Target, a DUF2188 domain-containing protein from Pseudomonadaceae: MQNYHIVPTDTGWEFKEEHGDRALLKASTKDAIVHQAAQYLDGKTGSVKIHTSDGRIEEERTYPRSADPAQSKG

Starting design, a 93-residue minibinder: LERLENRIFDMLKHMPVIRRLFSFVLSVREERDGYTITINLALRADANVPLPRKYWRRIIRVRVREQDEDAIVRAVRRRVEGYARRVLRALNQ

Predicted structure:
């Protein structure tokens, strides 16, 4: 299972692999990167730890999303 | 790759229409002979403008066979500016 993070940066937000050197996606807003990370993981398995703007882990989402009917794998 | 990505991100953050009205997600993928740049634009919730829904989201994909960063940034800018002009035109209707 791949582990990912959505983290704040000085200029916006990044989606990256837990042990990756480089962001897979960069975004100007949190909502935008959360949405696009979900699209990146469509049809894949993984876990995304979503951080607050001050850096703390706020939420973890697993994919495919079997427990969330509105976010069921596409 | 990171330098090109940062240049494009910074450009997008400072483009007037994009900065004022949109959030964006950027990805840059290296290819065998160039790059694929993907920009997802979404109208910000706080934009408060009468923009028709067909302009609320846009995927701009630029595939270039180019290694010159200045040329790549110019190509991306041109594509995004084209969309920005369409948005401004729609707001004036």
């Amino acid at each position: 299972m791949q582990n990912y993070h959505i983290v704040p940066t000085d200029t916006g937000w990044e989606f990256k692999e837990e042990h990756g050197d480089r962001a897979l996606l960069k975004a100007s807003t949190k909502d935008a990167i959360v949405h696009q990370a979900a699209q990146y993981l469509d049809g894949k398995t993984g876990s995304v730890k979503i951080h607050t703007s001050d850096g703390r882990i706020e939420e973890e989402r697993t994919y495919p999303r079997s427990a969330d009917p509105a976010q069921s794998k596409g | 790759l990171e330098r090109l990505e940062n240049r494009i991100f910074d450009m997008l953050k400072h483009m007037p229409v994009i900065r004022r009205l949109f959030s964006f997600v950027l990805s840059v993928r290296e290819e065998r002979d160039g790059y694929t740049i993907t920009i997802n634009l979404a109208l910000r919730a706080d934009a408060n403008v009468p923009l028709p829904r067909k302009y609320w989201r846009r995927i701009i994909r630029v595939r270039v066979r180019e290694q010159d960063e200045d040329a790549i940034v110019r190509a991306v800018r041109r594509r995004v500016e084209g969309y920005a002009r369409r948005v401004l035109r729609a707001l004036n209707q």

The site on the target spans a strand from Leu24 to Ala27, loop residues Thr11, Gly12, Arg22, Ala23, Ser28 and Thr29, and a helix face bearing Ala32, Ile33, Gln36 and Tyr40. The binder's first strand pairs with the target through backbone hydrogen bonds, binder Phe24 to target Ser28 and binder Leu26 to target Lys26. Its first helix lies alongside, facing target Thr11, Lys26 and Ala27.

All structures and effects here come from computational prediction, not measurement. Every substitution is in the binder, and each mutant is compared with its parent, the best design up to that point.

Leu26→Glu is predicted to be deleterious. This first-strand position keeps its backbone hydrogen bond to target Lys26, so the contacts do not explain the loss. Glutamate forms no salt bridge with that lysine, and it may suit the strand less well than a hydrophobic side chain. Leu26 stays.

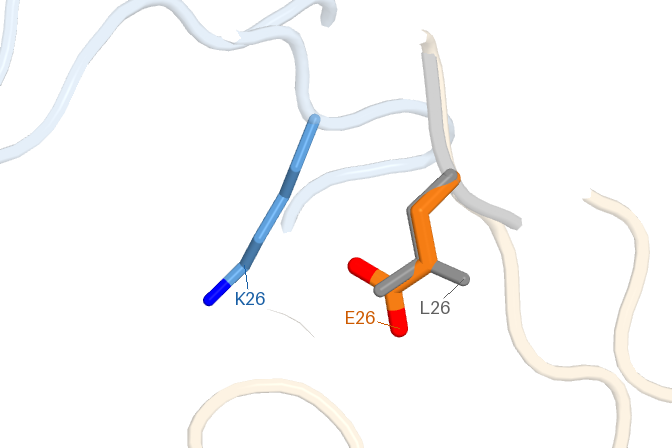
Leu26→Glu beside target Lys26, with the old side chain in gray, the new one in orange and target residues in blue. These views use one predicted model apiece and draw its polar contacts as dashes; the discussion ignores those that don't recur across predictions.

With Glu5→Tyr + Phe9→Asn, predicted binding is reduced. In the parent's first helix, Glu5 packs against target Lys26 and forms a salt bridge with it, while Phe9 covers target Thr11, Lys26 and Ala27. The mutant adopts a different pose, in which Tyr5 lies on that patch and hydrogen-bonds to target Thr11 and Ser28. The small, polar Asn9 makes no lasting contact. The tyrosine seems to take over the phenylalanine's place without making up for what is lost, though the two effects cannot be separated. Neither substitution is kept.

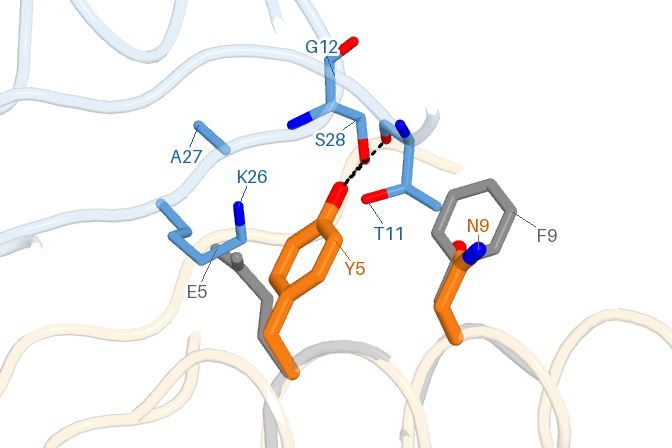
Glu5→Tyr + Phe9→Asn near target Thr11, Gly12, Lys26, Ala27 and Ser28, with the old binder laid onto the new pose.

Phe9→Tyr + Leu26→Trp is expected to reduce affinity sharply. The complex cannot be modelled with confidence, leaving no reliable new contacts to read. Both positions border target Lys26, where an added hydroxyl or a bulky indole might be hard to accommodate. The pair is dropped.

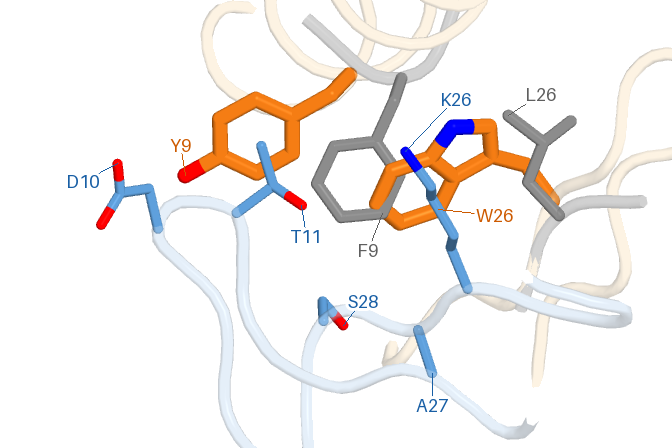
Phe9→Tyr + Leu26→Trp with target Asp10, Thr11, Lys26, Ala27 and Ser28.

Arg57→Glu leaves predicted binding essentially unchanged. Neither side chain at this third-strand position engages the target, which probably explains why reversing the charge matters so little. Elsewhere, binder Glu5 loses its packing against target Lys26 at no evident cost. The parent stands.

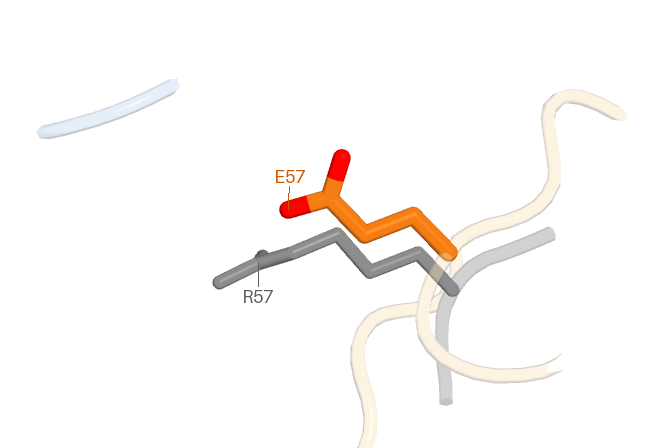
Arg57→Glu, with no target residue close enough to draw.

Glu5→Gln is predicted to be beneficial. The salt bridge to target Lys26 disappears, but glutamine still packs against the lysine and now hydrogen-bonds to the backbone of target Ala23. Unlike a carboxylate, its amide can donate a hydrogen bond, which may be worth more here than an exposed charge pair. Along the same helix, binder Lys13 gains packing against target Thr11, and binder Asn6 loses its hydrogen bond to target Lys26. This mutant becomes the parent.

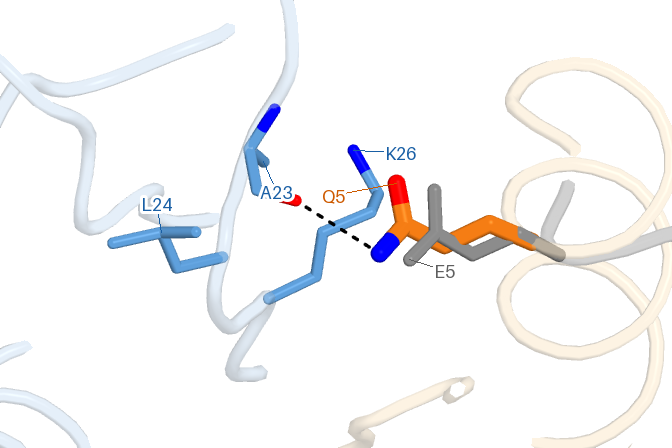
Glu5→Gln with target Ala23, Leu24 and Lys26.

Arg19→Lys is predicted to be neutral. The substitution preserves a positive charge in the second helix, where neither residue makes a persistent contact with the target. Arg19 is retained.

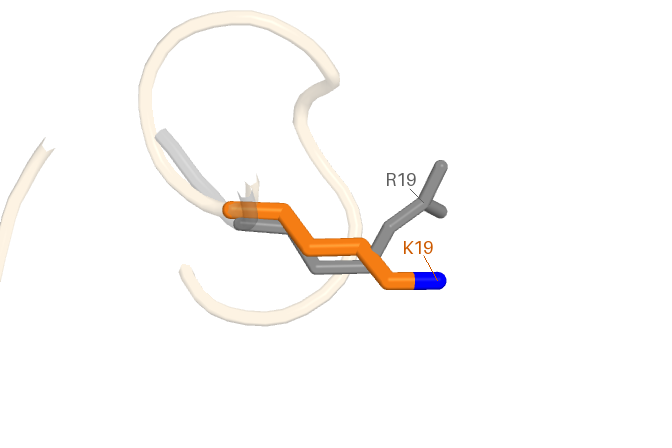
Arg19→Lys, with no target residue within drawing range.

Lys13→Ser + Asn40→Gln is expected to reduce affinity. Binder Lys13 packs against target Thr11 and hydrogen-bonds to its backbone, whereas the much shorter serine does neither. In the second strand, Gln40 replaces the asparagine's packing against target Gln36 with a hydrogen bond. Losing the grip on Thr11 is a plausible cause, although Gln40 may share the blame. Both substitutions are discarded.

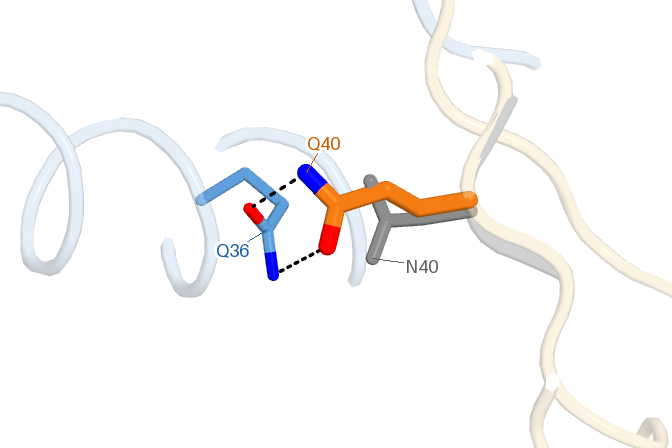
Asn40→Gln beside target Gln36.

For Ser23→Ala + Ser27→Gln, predicted binding is improved. Both positions lie in the binder's first strand. Ser23 packs against target Thr29, while the alanine only grazes target Ser28, Thr29 and Ala32. Ser27 hardly reaches target Leu24 and Leu25, but the longer glutamine rests against Leu25. That new packing could account for the gain, as could shedding a hydroxyl at position 23. The two are carried forward together in the new parent.

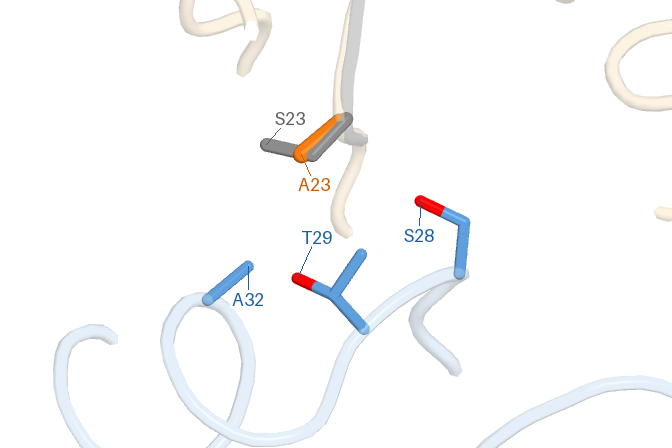
Ser23→Ala with target Ser28, Thr29 and Ala32.

Gln5→Met + Val25→Met is predicted to be strongly deleterious. Met5 still packs against target Lys26 but cannot reproduce the hydrogen bond to the backbone of target Ala23. In the parent, binder Val25 nestles between the target's strand and helix, touching Leu25, Ala27, Ala32 and Gln36. Methionine keeps the contacts with Ala27 and Gln36 but loses Leu25 and Ala32, suggesting that a long, flexible chain fits this hollow less well than a compact, branched one. Either loss could matter, and the parent is retained.

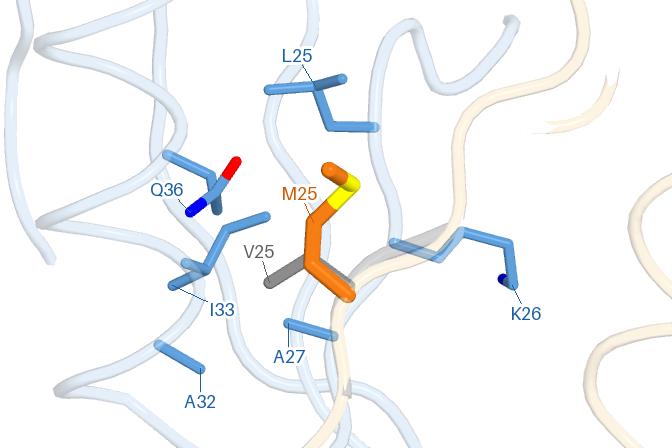
Val25→Met among target Leu25, Lys26, Ala27, Ala32, Ile33 and Gln36.

Arg57→Glu + Val73→Met has no appreciable effect on predicted binding. Position 57 again makes no stable contact with the target, and neither does position 73 in the third helix, as valine or as methionine. Neither substitution is adopted.

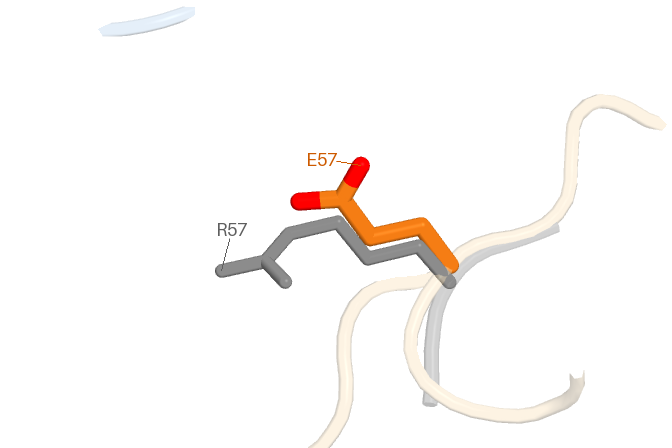
Arg57→Glu, shown without target residues because none lies close enough.

Predicted binding is greatly reduced by Phe9→Glu + Leu26→Gln. No dependable arrangement of the complex emerges. The mutant replaces the aromatic ring lying over target Thr11, Lys26 and Ala27 with a carboxylate, and makes the nearby strand position polar too. Removing so much hydrophobic surface may undermine the interface, the binder's own packing, or both. Phe9 and Leu26 remain.

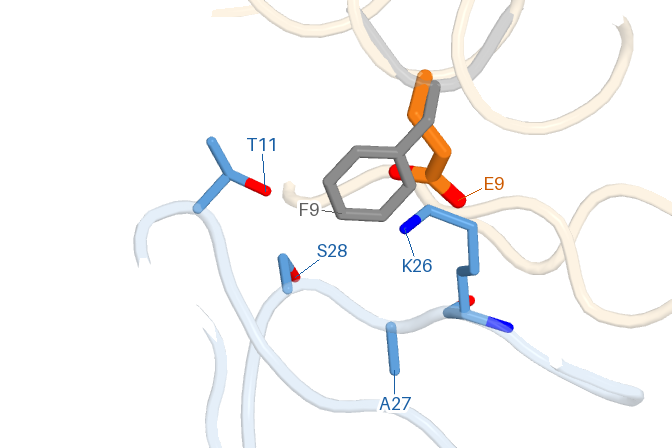
Phe9→Glu with target Thr11, Lys26, Ala27 and Ser28, the mutant laid onto the earlier design's pose.

Gln5→Val + Leu26→Met is predicted to be deleterious. Met26 preserves the backbone hydrogen bond to target Lys26 and adds packing against it. Val5 also packs against that lysine but, like Met5 before it, lacks the hydrogen bond to target Ala23. The extra nonpolar contact apparently does not compensate, though Met26 could carry a cost of its own. The parent is kept.

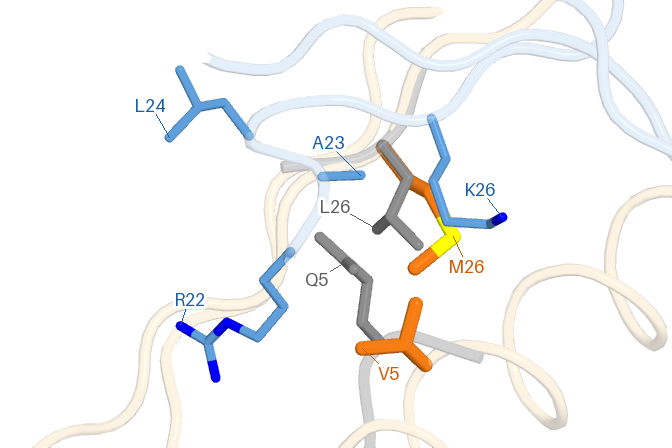
Gln5→Val + Leu26→Met with target Arg22, Ala23, Leu24 and Lys26.

Asn6→Ser + Ala23→Gly is expected to reduce affinity substantially. Binder Asn6 only brushes target Lys26, and serine loses even that. Binder Gly23 stays faintly in touch with target Ser28 but no longer with Thr29 or Ala32. Such light contacts do not readily explain so large an effect. One possibility is that glycine loosens the backbone just before binder Phe24, which pairs with the target. The mutant is set aside.

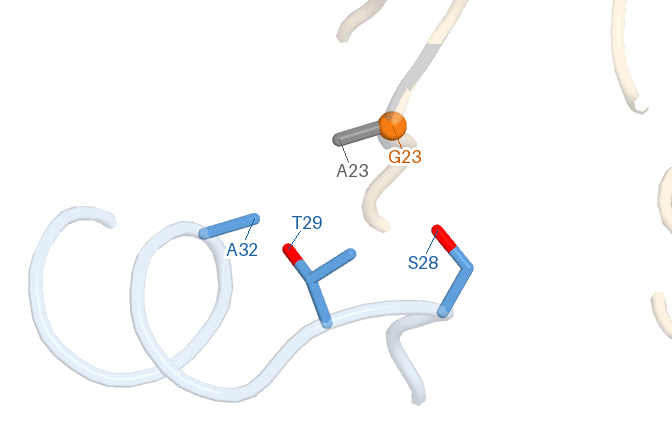
Ala23→Gly with target Ser28, Thr29 and Ala32.

With Asn40→Thr, predicted binding is about the same. Threonine packs against target Gln36 as asparagine does, so either small polar side chain seems adequate at this second-strand position. Asn40 stays.

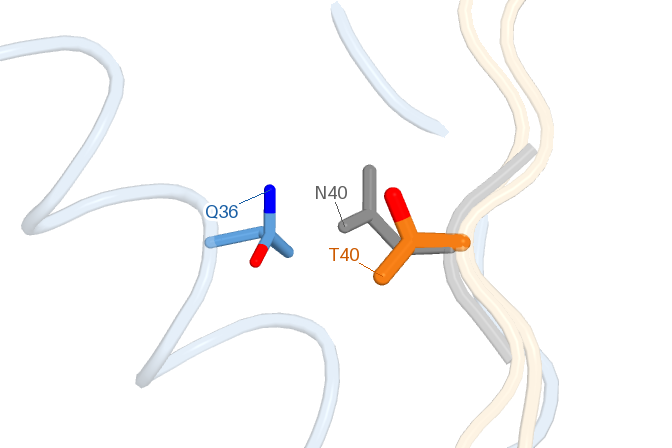
Asn40→Thr beside target Gln36.

Lys13→Arg + Gln67→Phe is expected to enhance affinity. Arginine keeps the packing against target Thr11 but gives up the lysine's hydrogen bond to its backbone. Position 67, in a loop, makes no sustained contact with the target before or after. Elsewhere, the backbone of binder Val28 gains a hydrogen bond to target Arg22, anchoring the far end of the paired strand. That bond may underlie the gain, but which substitution brings it about is unclear. Both enter the new parent.

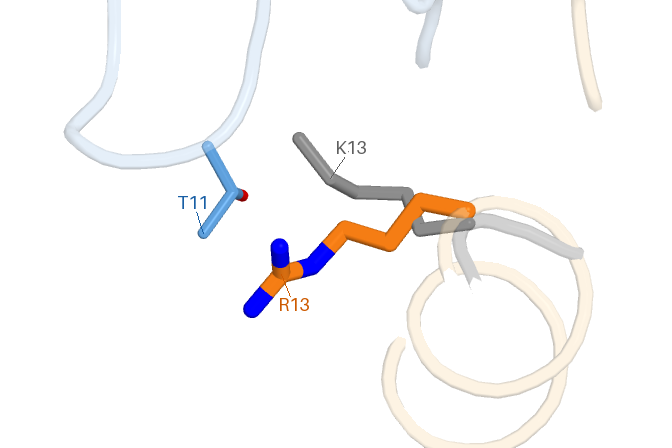
Lys13→Arg beside target Thr11.

Phe24→Val + Val25→Leu brings a large reduction in predicted binding. Val24 keeps the backbone hydrogen bonds to target Ser28 but loses the ring's packing against it. Binder Leu25 touches target Ala27 and Gln36 while losing target Leu25 and Ala32, just as methionine does at this position. Binder Asn40 also comes away from target Gln36, and a new hydrogen bond from binder Gln5 to target Arg22 does not rescue the mutant. Backbone pairing thus seems insufficient without well-fitted side chains. The parent stands.

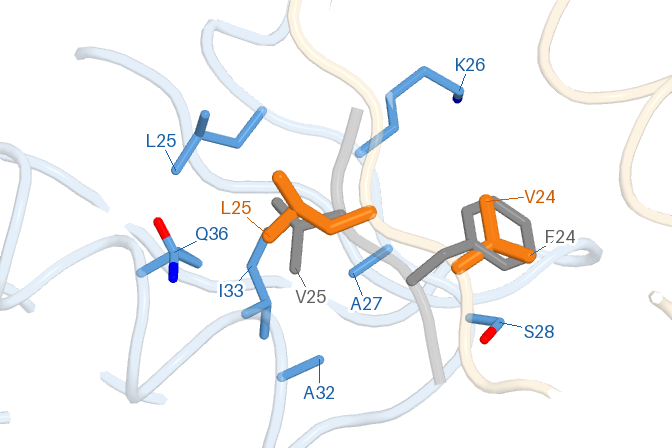
Phe24→Val + Val25→Leu with target Leu25, Lys26, Ala27, Ser28, Ala32, Ile33 and Gln36.

Leu1→Trp + Gln27→Ile is predicted to be highly deleterious. At the binder's N-terminus, tryptophan packs against target Arg22 as leucine does. Ile27 keeps the contact with target Leu25 and adds one with Gln36, but its neighbors suffer. Binder Val25 loses target Leu25, binder Asn40 loses target Gln36, and the backbone of binder Val28 no longer bonds to target Arg22. The branched isoleucine may crowd the strand out of position, or the indole may disturb Arg22. Neither is kept.

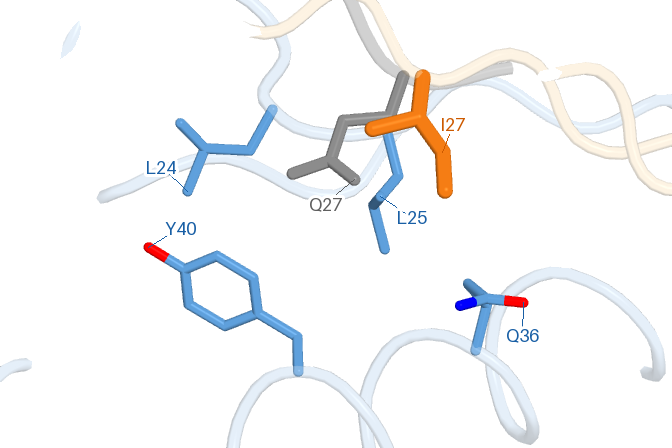
Gln27→Ile with target Leu24, Leu25, Gln36 and Tyr40.

The best design carries Glu5→Gln + Lys13→Arg + Ser23→Ala + Ser27→Gln + Gln67→Phe. Its interface is modelled with confidence, and its predicted binding is greatly improved over the starting design.

Final design: LERLQNRIFDMLRHMPVIRRLFAFVLQVREERDGYTITINLALRADANVPLPRKYWRRIIRVRVREFDEDAIVRAVRRRVEGYARRVLRALNQ

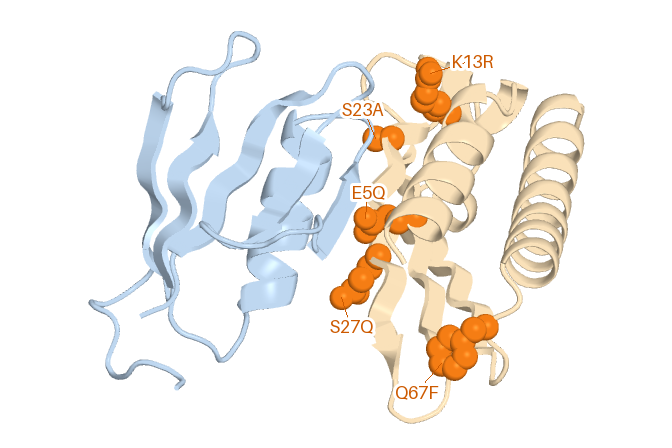
The final complex, with the target in pale blue, the binder in pale orange and the side chains that differ from the start as orange spheres.

For this target, the predictions favor a binder strand whose backbone at positions 24, 26 and 28 hydrogen-bonds to target Ser28, Lys26 and Arg22, respectively. Along that strand they favor aromatic Phe24 against target Ser28, compact Val25 between the target's strand and helix, leucine at 26, and a glutamine at 27 that reaches target Leu25. On the binder's first helix, they favor an amide at 5 that bonds to the backbone of target Ala23, phenylalanine at 9 over target Thr11, Lys26 and Ala27, and a long basic side chain at 13 against Thr11. Binder position 40 accepts asparagine or threonine against target Gln36, and the substitutions tried at 19, 57 and 73 make little predicted difference.

The predictions argue against glutamate at binder position 26. With less certainty, because these substitutions come in pairs, they also disfavor nonpolar residues at 5, more polar ones at 9, serine at 13, glycine at 23, valine at 24, longer side chains at 25, and tryptophan at 1 together with isoleucine at 27.